The target is 8-oxo-dGTP diphosphatase from Paenibacillus cremeus, or possibly one domain of it. The site is a largely helical surface that mixes exposed hydrophobic side chains with charged ones, and the binder is a nanobody of 112 residues.

Target sequence: MILGSDKMQLVVGAVIYNSDTDRFLCGKRYKYNKWEFIGGKVEEDETPEEALRREVIEEIGCEVKVGDMVKDVQHDNIRLLTYMCDIELGKPVLYEHEALAWIKRDELWMYDFLEADIPTVRELMEWV

Starting nanobody: EVQLVESGGGLVQAGGSLRLSCVASGIDLGDGWLAWYRQPPGNERDWVATIKGGRAAYADSVKGRFTVSRDNAKNTLYLQMNSLEPEDTATYYCWDAEEEIWGQGTLVTVSS

The predicted pose of the binder on its target:
Amino acid sequence: MILGSDKMQLVVGAVIYNSDTDRFLCGKRYKYNKWEFIGGKVEEDETPEEALRREVIEEIGCEVKVGDMVKDVQHDNIRLLTYMCDIELGKPVLYEHEALAWIKRDELWMYDFLEADIPTVRELMEWV
Amino acid sequence: EVQLVESGGGLVQAGGSLRLSCVASGIDLGDGWLAWYRQPPGNERDWVATIKGGRAAYADSVKGRFTVSRDNAKNTLYLQMNSLEPEDTATYYCWDAEEEIWGQGTLVTVSS
Repeated sequence: MILGSDKMQLVVGAVIYNSDTDRFLCGKRYKYNKWEFIGGKVEEDETPEEALRREVIEEIGCEVKVGDMVKDVQHDNIRLLTYMCDIELGKPVLYEHEALAWIKRDELWMYDFLEADIPTVRELMEWV
Repeated sequence: EVQLVESGGGLVQAGGSLRLSCVASGIDLGDGWLAWYRQPPGNERDWVATIKGGRAAYADSVKGRFTVSRDNAKNTLYLQMNSLEPEDTATYYCWDAEEEIWGQGTLVTVSS
């Protein structure tokens, strides 16, 4: 019983990218009025990549191809791994988020992201 | 050492105005990604406004009343706050996204 989250919680985030428009798909959570990359907790019997694919299907109904890691972030008691992703199948649907948006790289700073996502946003604006 | 130091907070009556300053040392603010946040008493830190290059973005609750700006000659970020309401009472922080540093904050109290 070590046991729930009495240690660092592993979380993944999908940096879903459209290279034709240089835009990233992000979602806004109703309760906190904050933006995030689509994702969630890695479960006991999953790899980070498996968790990422599962969370994207569950939250927006899309299948993604998982690419390179963008950032490995520690924030409070979570470790957030973010990965570049491309949509292979499906169109995003609002299953859980209040809003979804394709945000231009040079406009990411205009959105109030969750604090844990900020290092990834900064990285994306600098070189990817 | 990089530091951000806020000033200009105080007690003001509803409908009044204040201008907050955030002076940077150890780094040039330049055209960087800078923001103001506020933390109302007993609450979480809320986003207020962001500036990057010559563009700015604002939370809906302050749009039209607050203006963020910077003066690179003075290495200073400003927040002009007009038509203040009691709900604007908070400690205001400046934040530099590139250095990932916060100032110590300046308290604004708006009395009815």

All structures and binding changes here are computed predictions, not measurements. Residues are numbered sequentially along each chain, without an antibody numbering scheme.

At the start, Trp33 in the nanobody's first binding loop, CDR1, lies against target Trp109, Ile118, Val121, Arg122 and Met125. In CDR2, Thr50, Lys52 and Arg55 gather around target Trp109, and Ala57 meets target Met110. Framework Trp47 rests on target Asp112, while in CDR3, Trp95 touches target Ile118 and Glu100 pairs with target Arg122. This design is the first lead.

The binder bearing Arg55Asp is predicted to engage the target less tightly than the current lead. Both side chains touch target Trp109, but only arginine forms a salt bridge with target Glu107. Putting a negative charge near that glutamate probably adds to the cost.

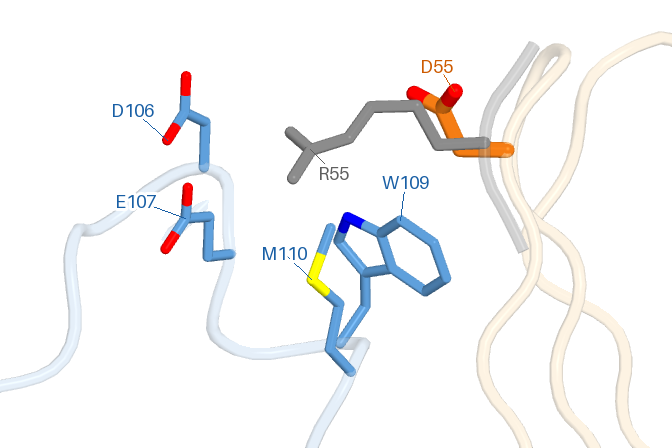
Arg55Asp beside target Asp106, Glu107, Trp109 and Met110, with the old side chain gray, the new one orange and target residues blue. The close-ups each come from a single predicted structure, whose polar contacts are dashed; the description keeps to bonds found in a majority of the models.

Should Lys52Leu be made, predicted recognition of the target deteriorates. Leucine still lies against target Trp109, but the bridge from binder Arg55 to target Glu107 disappears. A branched side chain may suit the arrangement of this loop less well than a long, flexible one.

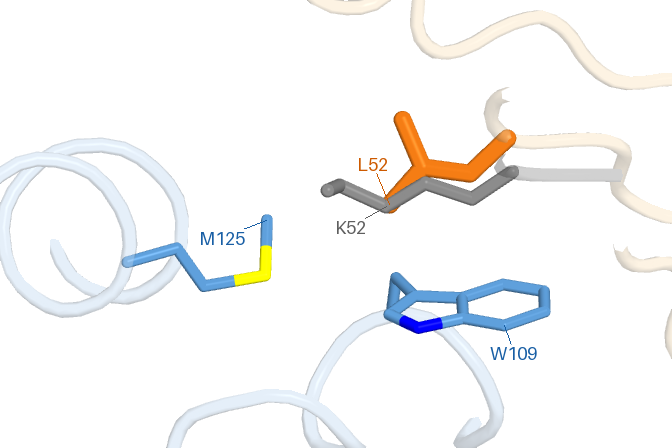
Lys52Leu with target Trp109 and Met125.

One would expect the Lys52Arg mutant to bind about as tightly as the current lead. Arginine, also long and positive, preserves the contact with target Trp109, and binder Arg55 now reaches target Met110 as well. With no clear gain, lysine stays.

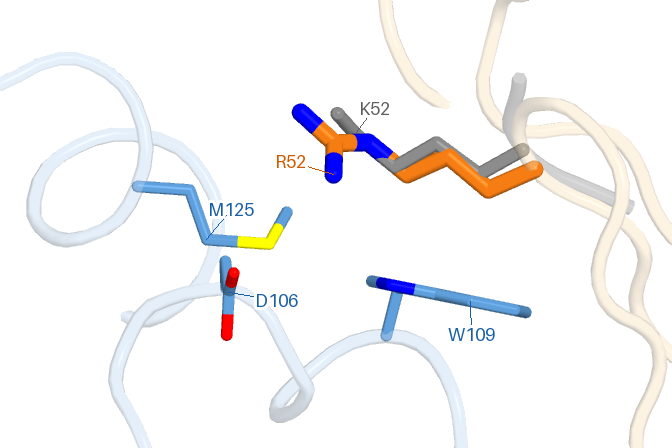
Lys52Arg with target Asp106, Trp109 and Met125.

For Lys52Ser with Arg55Phe, the predicted effect on binding is strongly unfavorable. The original residues both flank target Trp109, and Arg55 also pairs with target Glu107. The mutant cannot be placed reliably on the target, so its contacts are unknown, and neither mutation can take the blame alone.

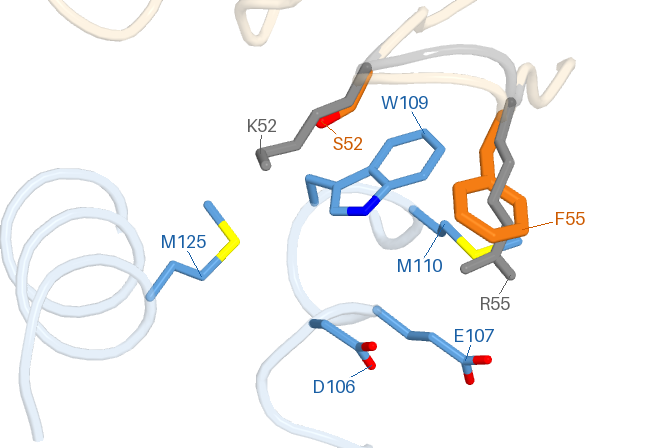
Lys52Ser and Arg55Phe laid onto the earlier design's pose, near target Glu107, Trp109 and Met110.

With Lys52Trp, the modelled binder holds the target far less tightly than the current lead does. No dependable binding geometry emerges. A rigid indole ring may not fit where the slender lysine runs alongside target Trp109.

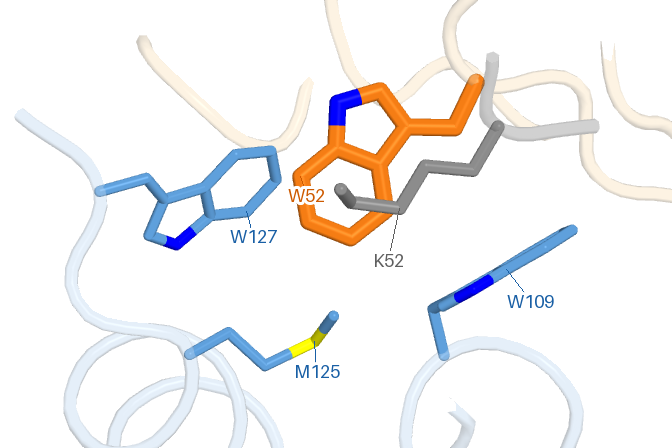
Lys52Trp with target Trp109, Met125 and Trp127.

If Ala57Gly is introduced, recognition is predicted to deteriorate sharply. The methyl group that touched target Met110 is gone, and the binder's placement becomes uncertain. Lost packing and a more flexible backbone are both plausible causes.

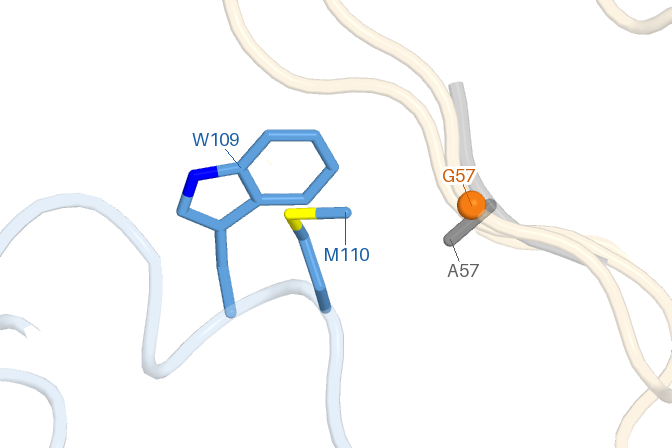
Ala57Gly with target Trp109 and Met110.

The Ala56Leu mutant is expected to bind far more weakly than the current lead. This CDR2 alanine only grazes target Trp109, and the mutant yields no trustworthy complex, so the contacts do not explain the loss.

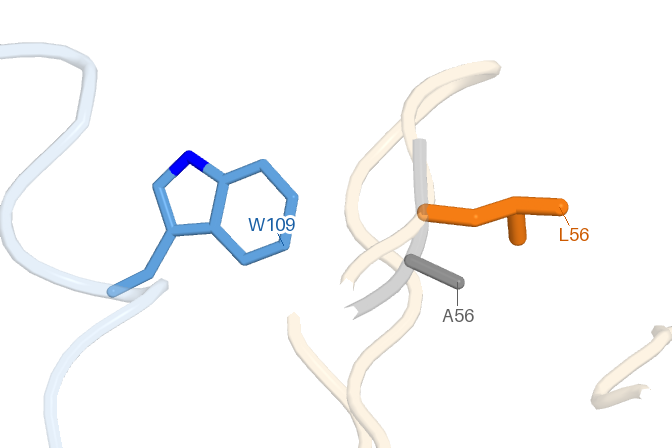
Ala56Leu with target Trp109.

The computed effect of Trp33Glu on binding is unfavorable. A broad aromatic contact with the target's hydrophobic patch gives way to a salt bridge with target Arg122, and the nanobody shifts. Binder Asp60 now reaches target Lys28 and Asn33, and binder Arg55 meets target Met110, but binder Trp95 and Glu100 lose their hold on target Ile118 and Arg122. The new, mostly polar contacts apparently cannot replace the buried ring.

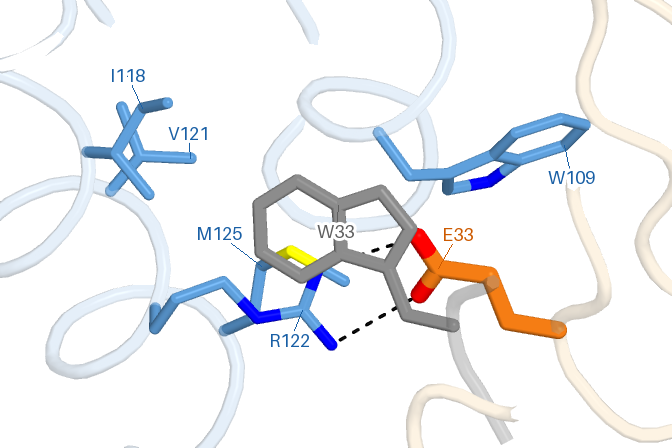
Trp33Glu with target Trp109, Ile118, Val121, Arg122 and Met125.

The binder carrying Ala97Glu and Glu98Asp is predicted to engage the target far less tightly than the current lead. Both original CDR3 residues merely brush target Arg122. Although extra negative charge might seem to suit an arginine, the mutant has no reliable docked structure, and the cause remains unclear.

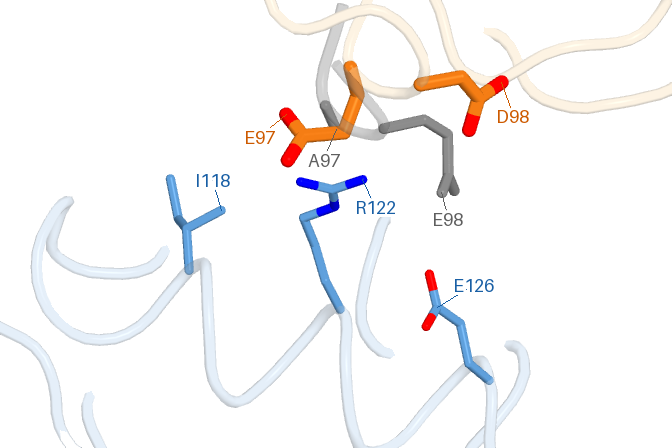
Ala97Glu and Glu98Asp with target Ile118, Arg122 and Glu126.

Should Ala56Trp and Ala57Gly be made together, modelled recognition declines. Both new residues only skim target Trp109, position 57 leaves target Met110, and binder Trp33 loses target Ile118. New framework contacts, from Tyr37 to target Ile118, Glu44 to target Glu115 and Arg45 to target Lys34, do not appear to compensate. The loss is milder than with Ala57Gly alone, so bulk at position 56 is not always harmful.

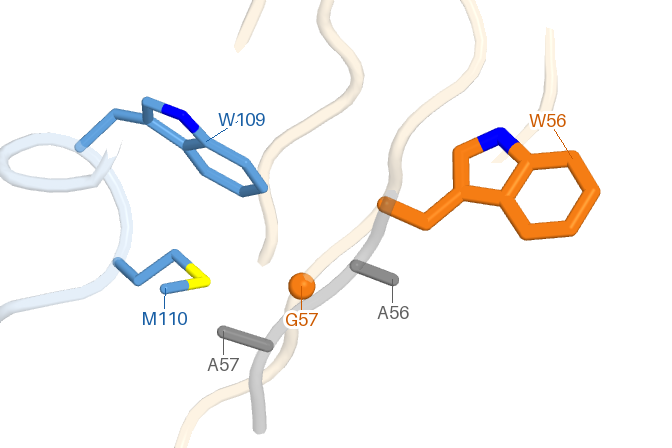
Ala56Trp and Ala57Gly with target Trp109 and Met110.

One would expect Trp33Val to weaken binding greatly relative to the current lead. No credible complex is found. Valine is hydrophobic but probably too small to span the patch from target Trp109 to Met125, which suggests that the tryptophan's size and shape matter.

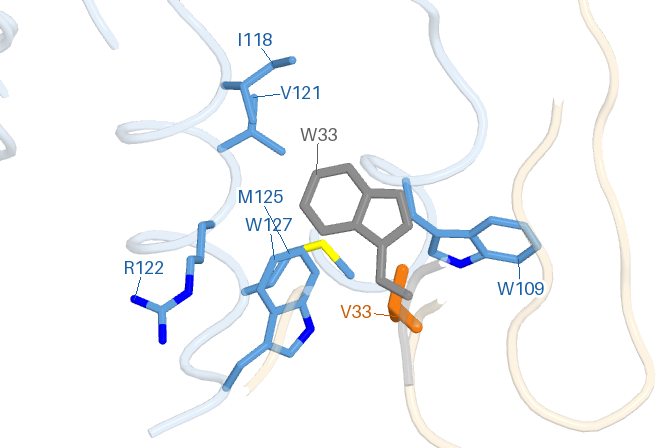
Trp33Val with target Trp109, Ile118, Val121, Arg122 and Met125.

For Ala56Val with Ala57Val, the predicted effect on binding is favorable. Val56 makes no lasting target contact, while Val57 offers target Met110 a larger nonpolar surface than alanine did. Binder Tyr37 gains contact with target Asp112, and binder Trp102 touches and hydrogen bonds to target Glu115, although binder Arg55 loses its bridge to target Glu107. Better packing on the methionine is plausible, but the credit belongs to the pair. This mutant becomes the current lead.

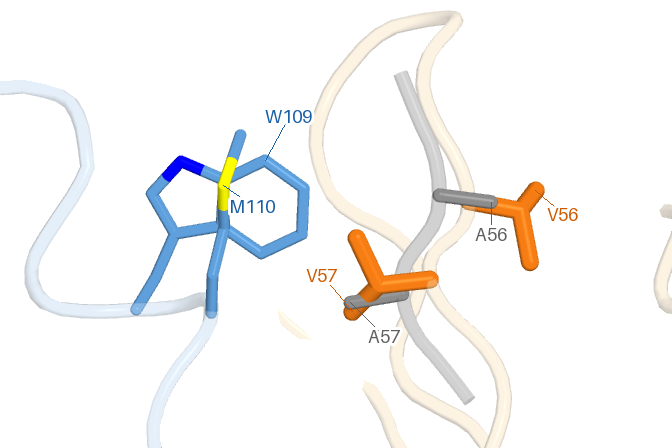
Ala56Val and Ala57Val with target Trp109 and Met110.

With Thr50Ser added, the binder is modelled to engage the target about as tightly as the current lead. Serine maintains the contact with target Trp109, so threonine's methyl group seems dispensable. Binder Tyr37 loses target Asp112 and binder Trp102 loses its hydrogen bond to target Glu115, at no evident cost. Threonine is kept.

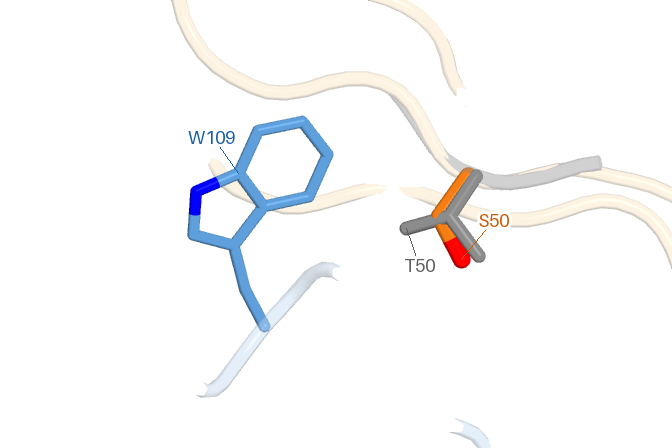
Thr50Ser with target Trp109.

If Ile51Ala and Glu98Met are combined, predicted recognition deteriorates severely. Methionine removes a negative charge near target Glu126 and lies against that residue and target Arg122, while CDR2 position 51 hardly touches target Trp109 in either form. However, binder Trp33 loses target Ile118, binder Tyr37 no longer packs against target Asp112, and the hydrogen bond from binder Trp102 to target Glu115 breaks. Shortening the isoleucine may undermine the loop's support, though the two effects cannot be separated.

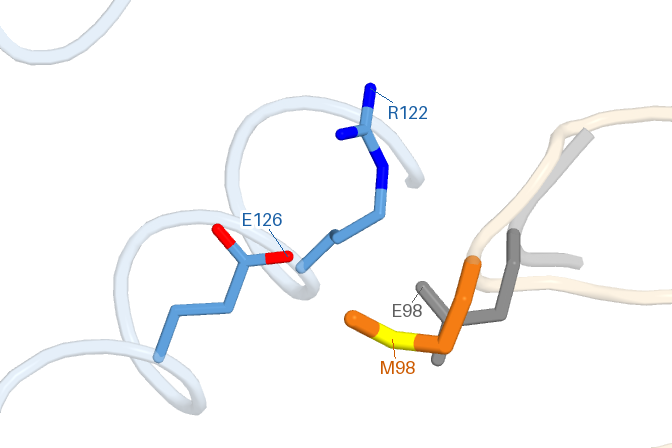
Glu98Met with target Arg122 and Glu126.

The mutant with Arg55Lys and Val57Ala is expected to bind more weakly than the current lead. Lysine still meets target Trp109 and alanine target Met110, but the contacts that binder Tyr37 and Trp102 gained with the two valines vanish. This fits a useful role for Val57, although the change at position 55 may also contribute.

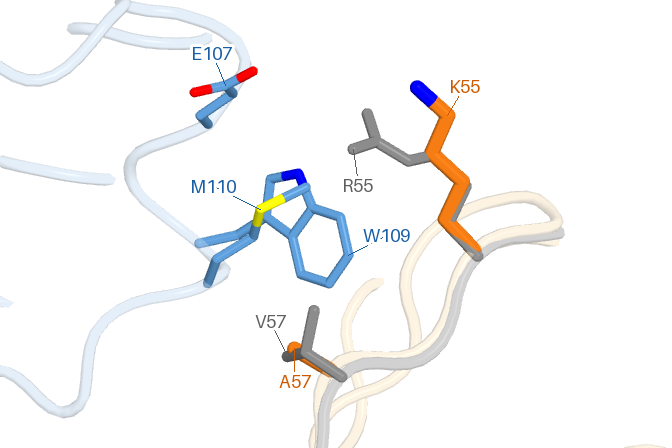
Arg55Lys and Val57Ala with target Glu107, Trp109 and Met110.

The computed effect of Glu100Leu on binding is favorable. This CDR3 position gives up its salt bridge with target Arg122 and settles against target Ile118 and Pro119, while binder Trp102 loses its packing on target Glu115. An exposed ion pair competes with water, so covering nonpolar surface is probably worth more here. The mutation joins the two valines in the current lead.

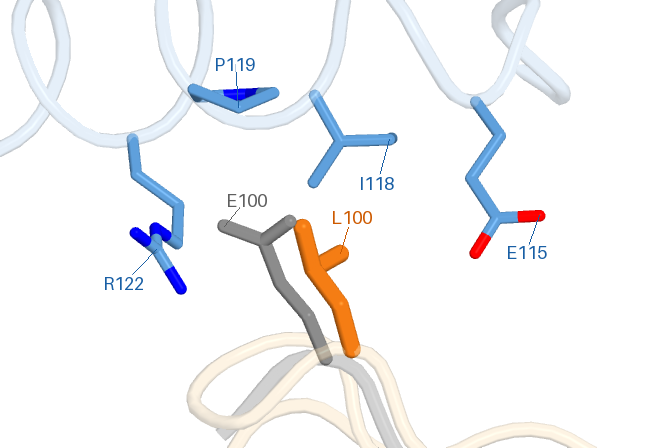
Glu100Leu with target Glu115, Ile118, Pro119 and Arg122.

The binder bearing Thr50Gln and Leu100Gly is predicted to engage the target far less tightly than the current lead. Glutamine stays against target Trp109 and adds a hydrogen bond to its backbone. Glycine, however, abandons target Ile118 and Pro119 and only grazes target Arg122, and binder Tyr37 loses its packing on target Asp112. Removing the leucine is a likely cost, but the glutamine may share the blame.

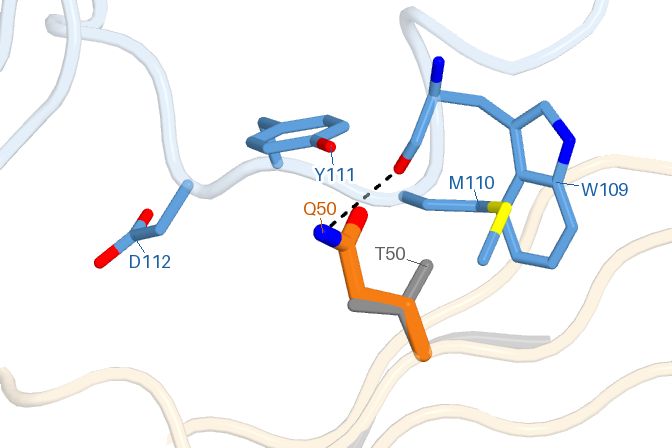
Thr50Gln with target Trp109, Met110, Tyr111 and Asp112.

The best design overall carries Ala56Val, Ala57Val and Glu100Leu. It is predicted to bind far better than the starting nanobody, and its interface is modelled with confidence.

Final nanobody: EVQLVESGGGLVQAGGSLRLSCVASGIDLGDGWLAWYRQPPGNERDWVATIKGGRVVYADSVKGRFTVSRDNAKNTLYLQMNSLEPEDTATYYCWDAEELIWGQGTLVTVSS

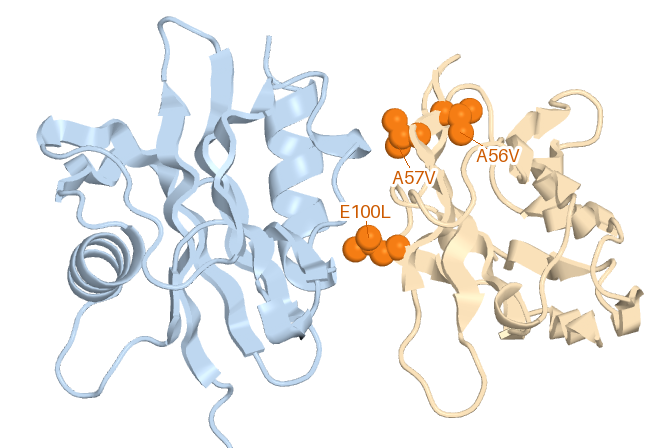
The whole final complex, with the target pale blue, the binder pale orange and the side chains of Ala56Val, Ala57Val and Glu100Leu as orange spheres.

The predictions favor a binder that covers this target's exposed hydrophobic surface. They call for a broad aromatic side chain at binder position 33, with Trp95 on target Ile118 and a nonpolar residue such as leucine at 100 extending the cover to target Pro119. Around target Trp109, they favor a small hydroxyl side chain at binder position 50, lysine or arginine at 52 and arginine at 55, followed by valines at 56 and 57, the latter against target Met110. Polar contacts complete the modelled interface: binder Tyr37 hydrogen bonds to target Asp112, on which binder Trp47 also rests, and the backbone of binder Ala97 and Glu98 hydrogen bonds to target Arg122.

The same predictions argue against shrinking binder Trp33, and against leucine or tryptophan at 52, aspartate at 55, leucine at 56 and glycine at 57. They also discourage giving up hydrophobic packing in exchange for a new salt bridge or hydrogen bond.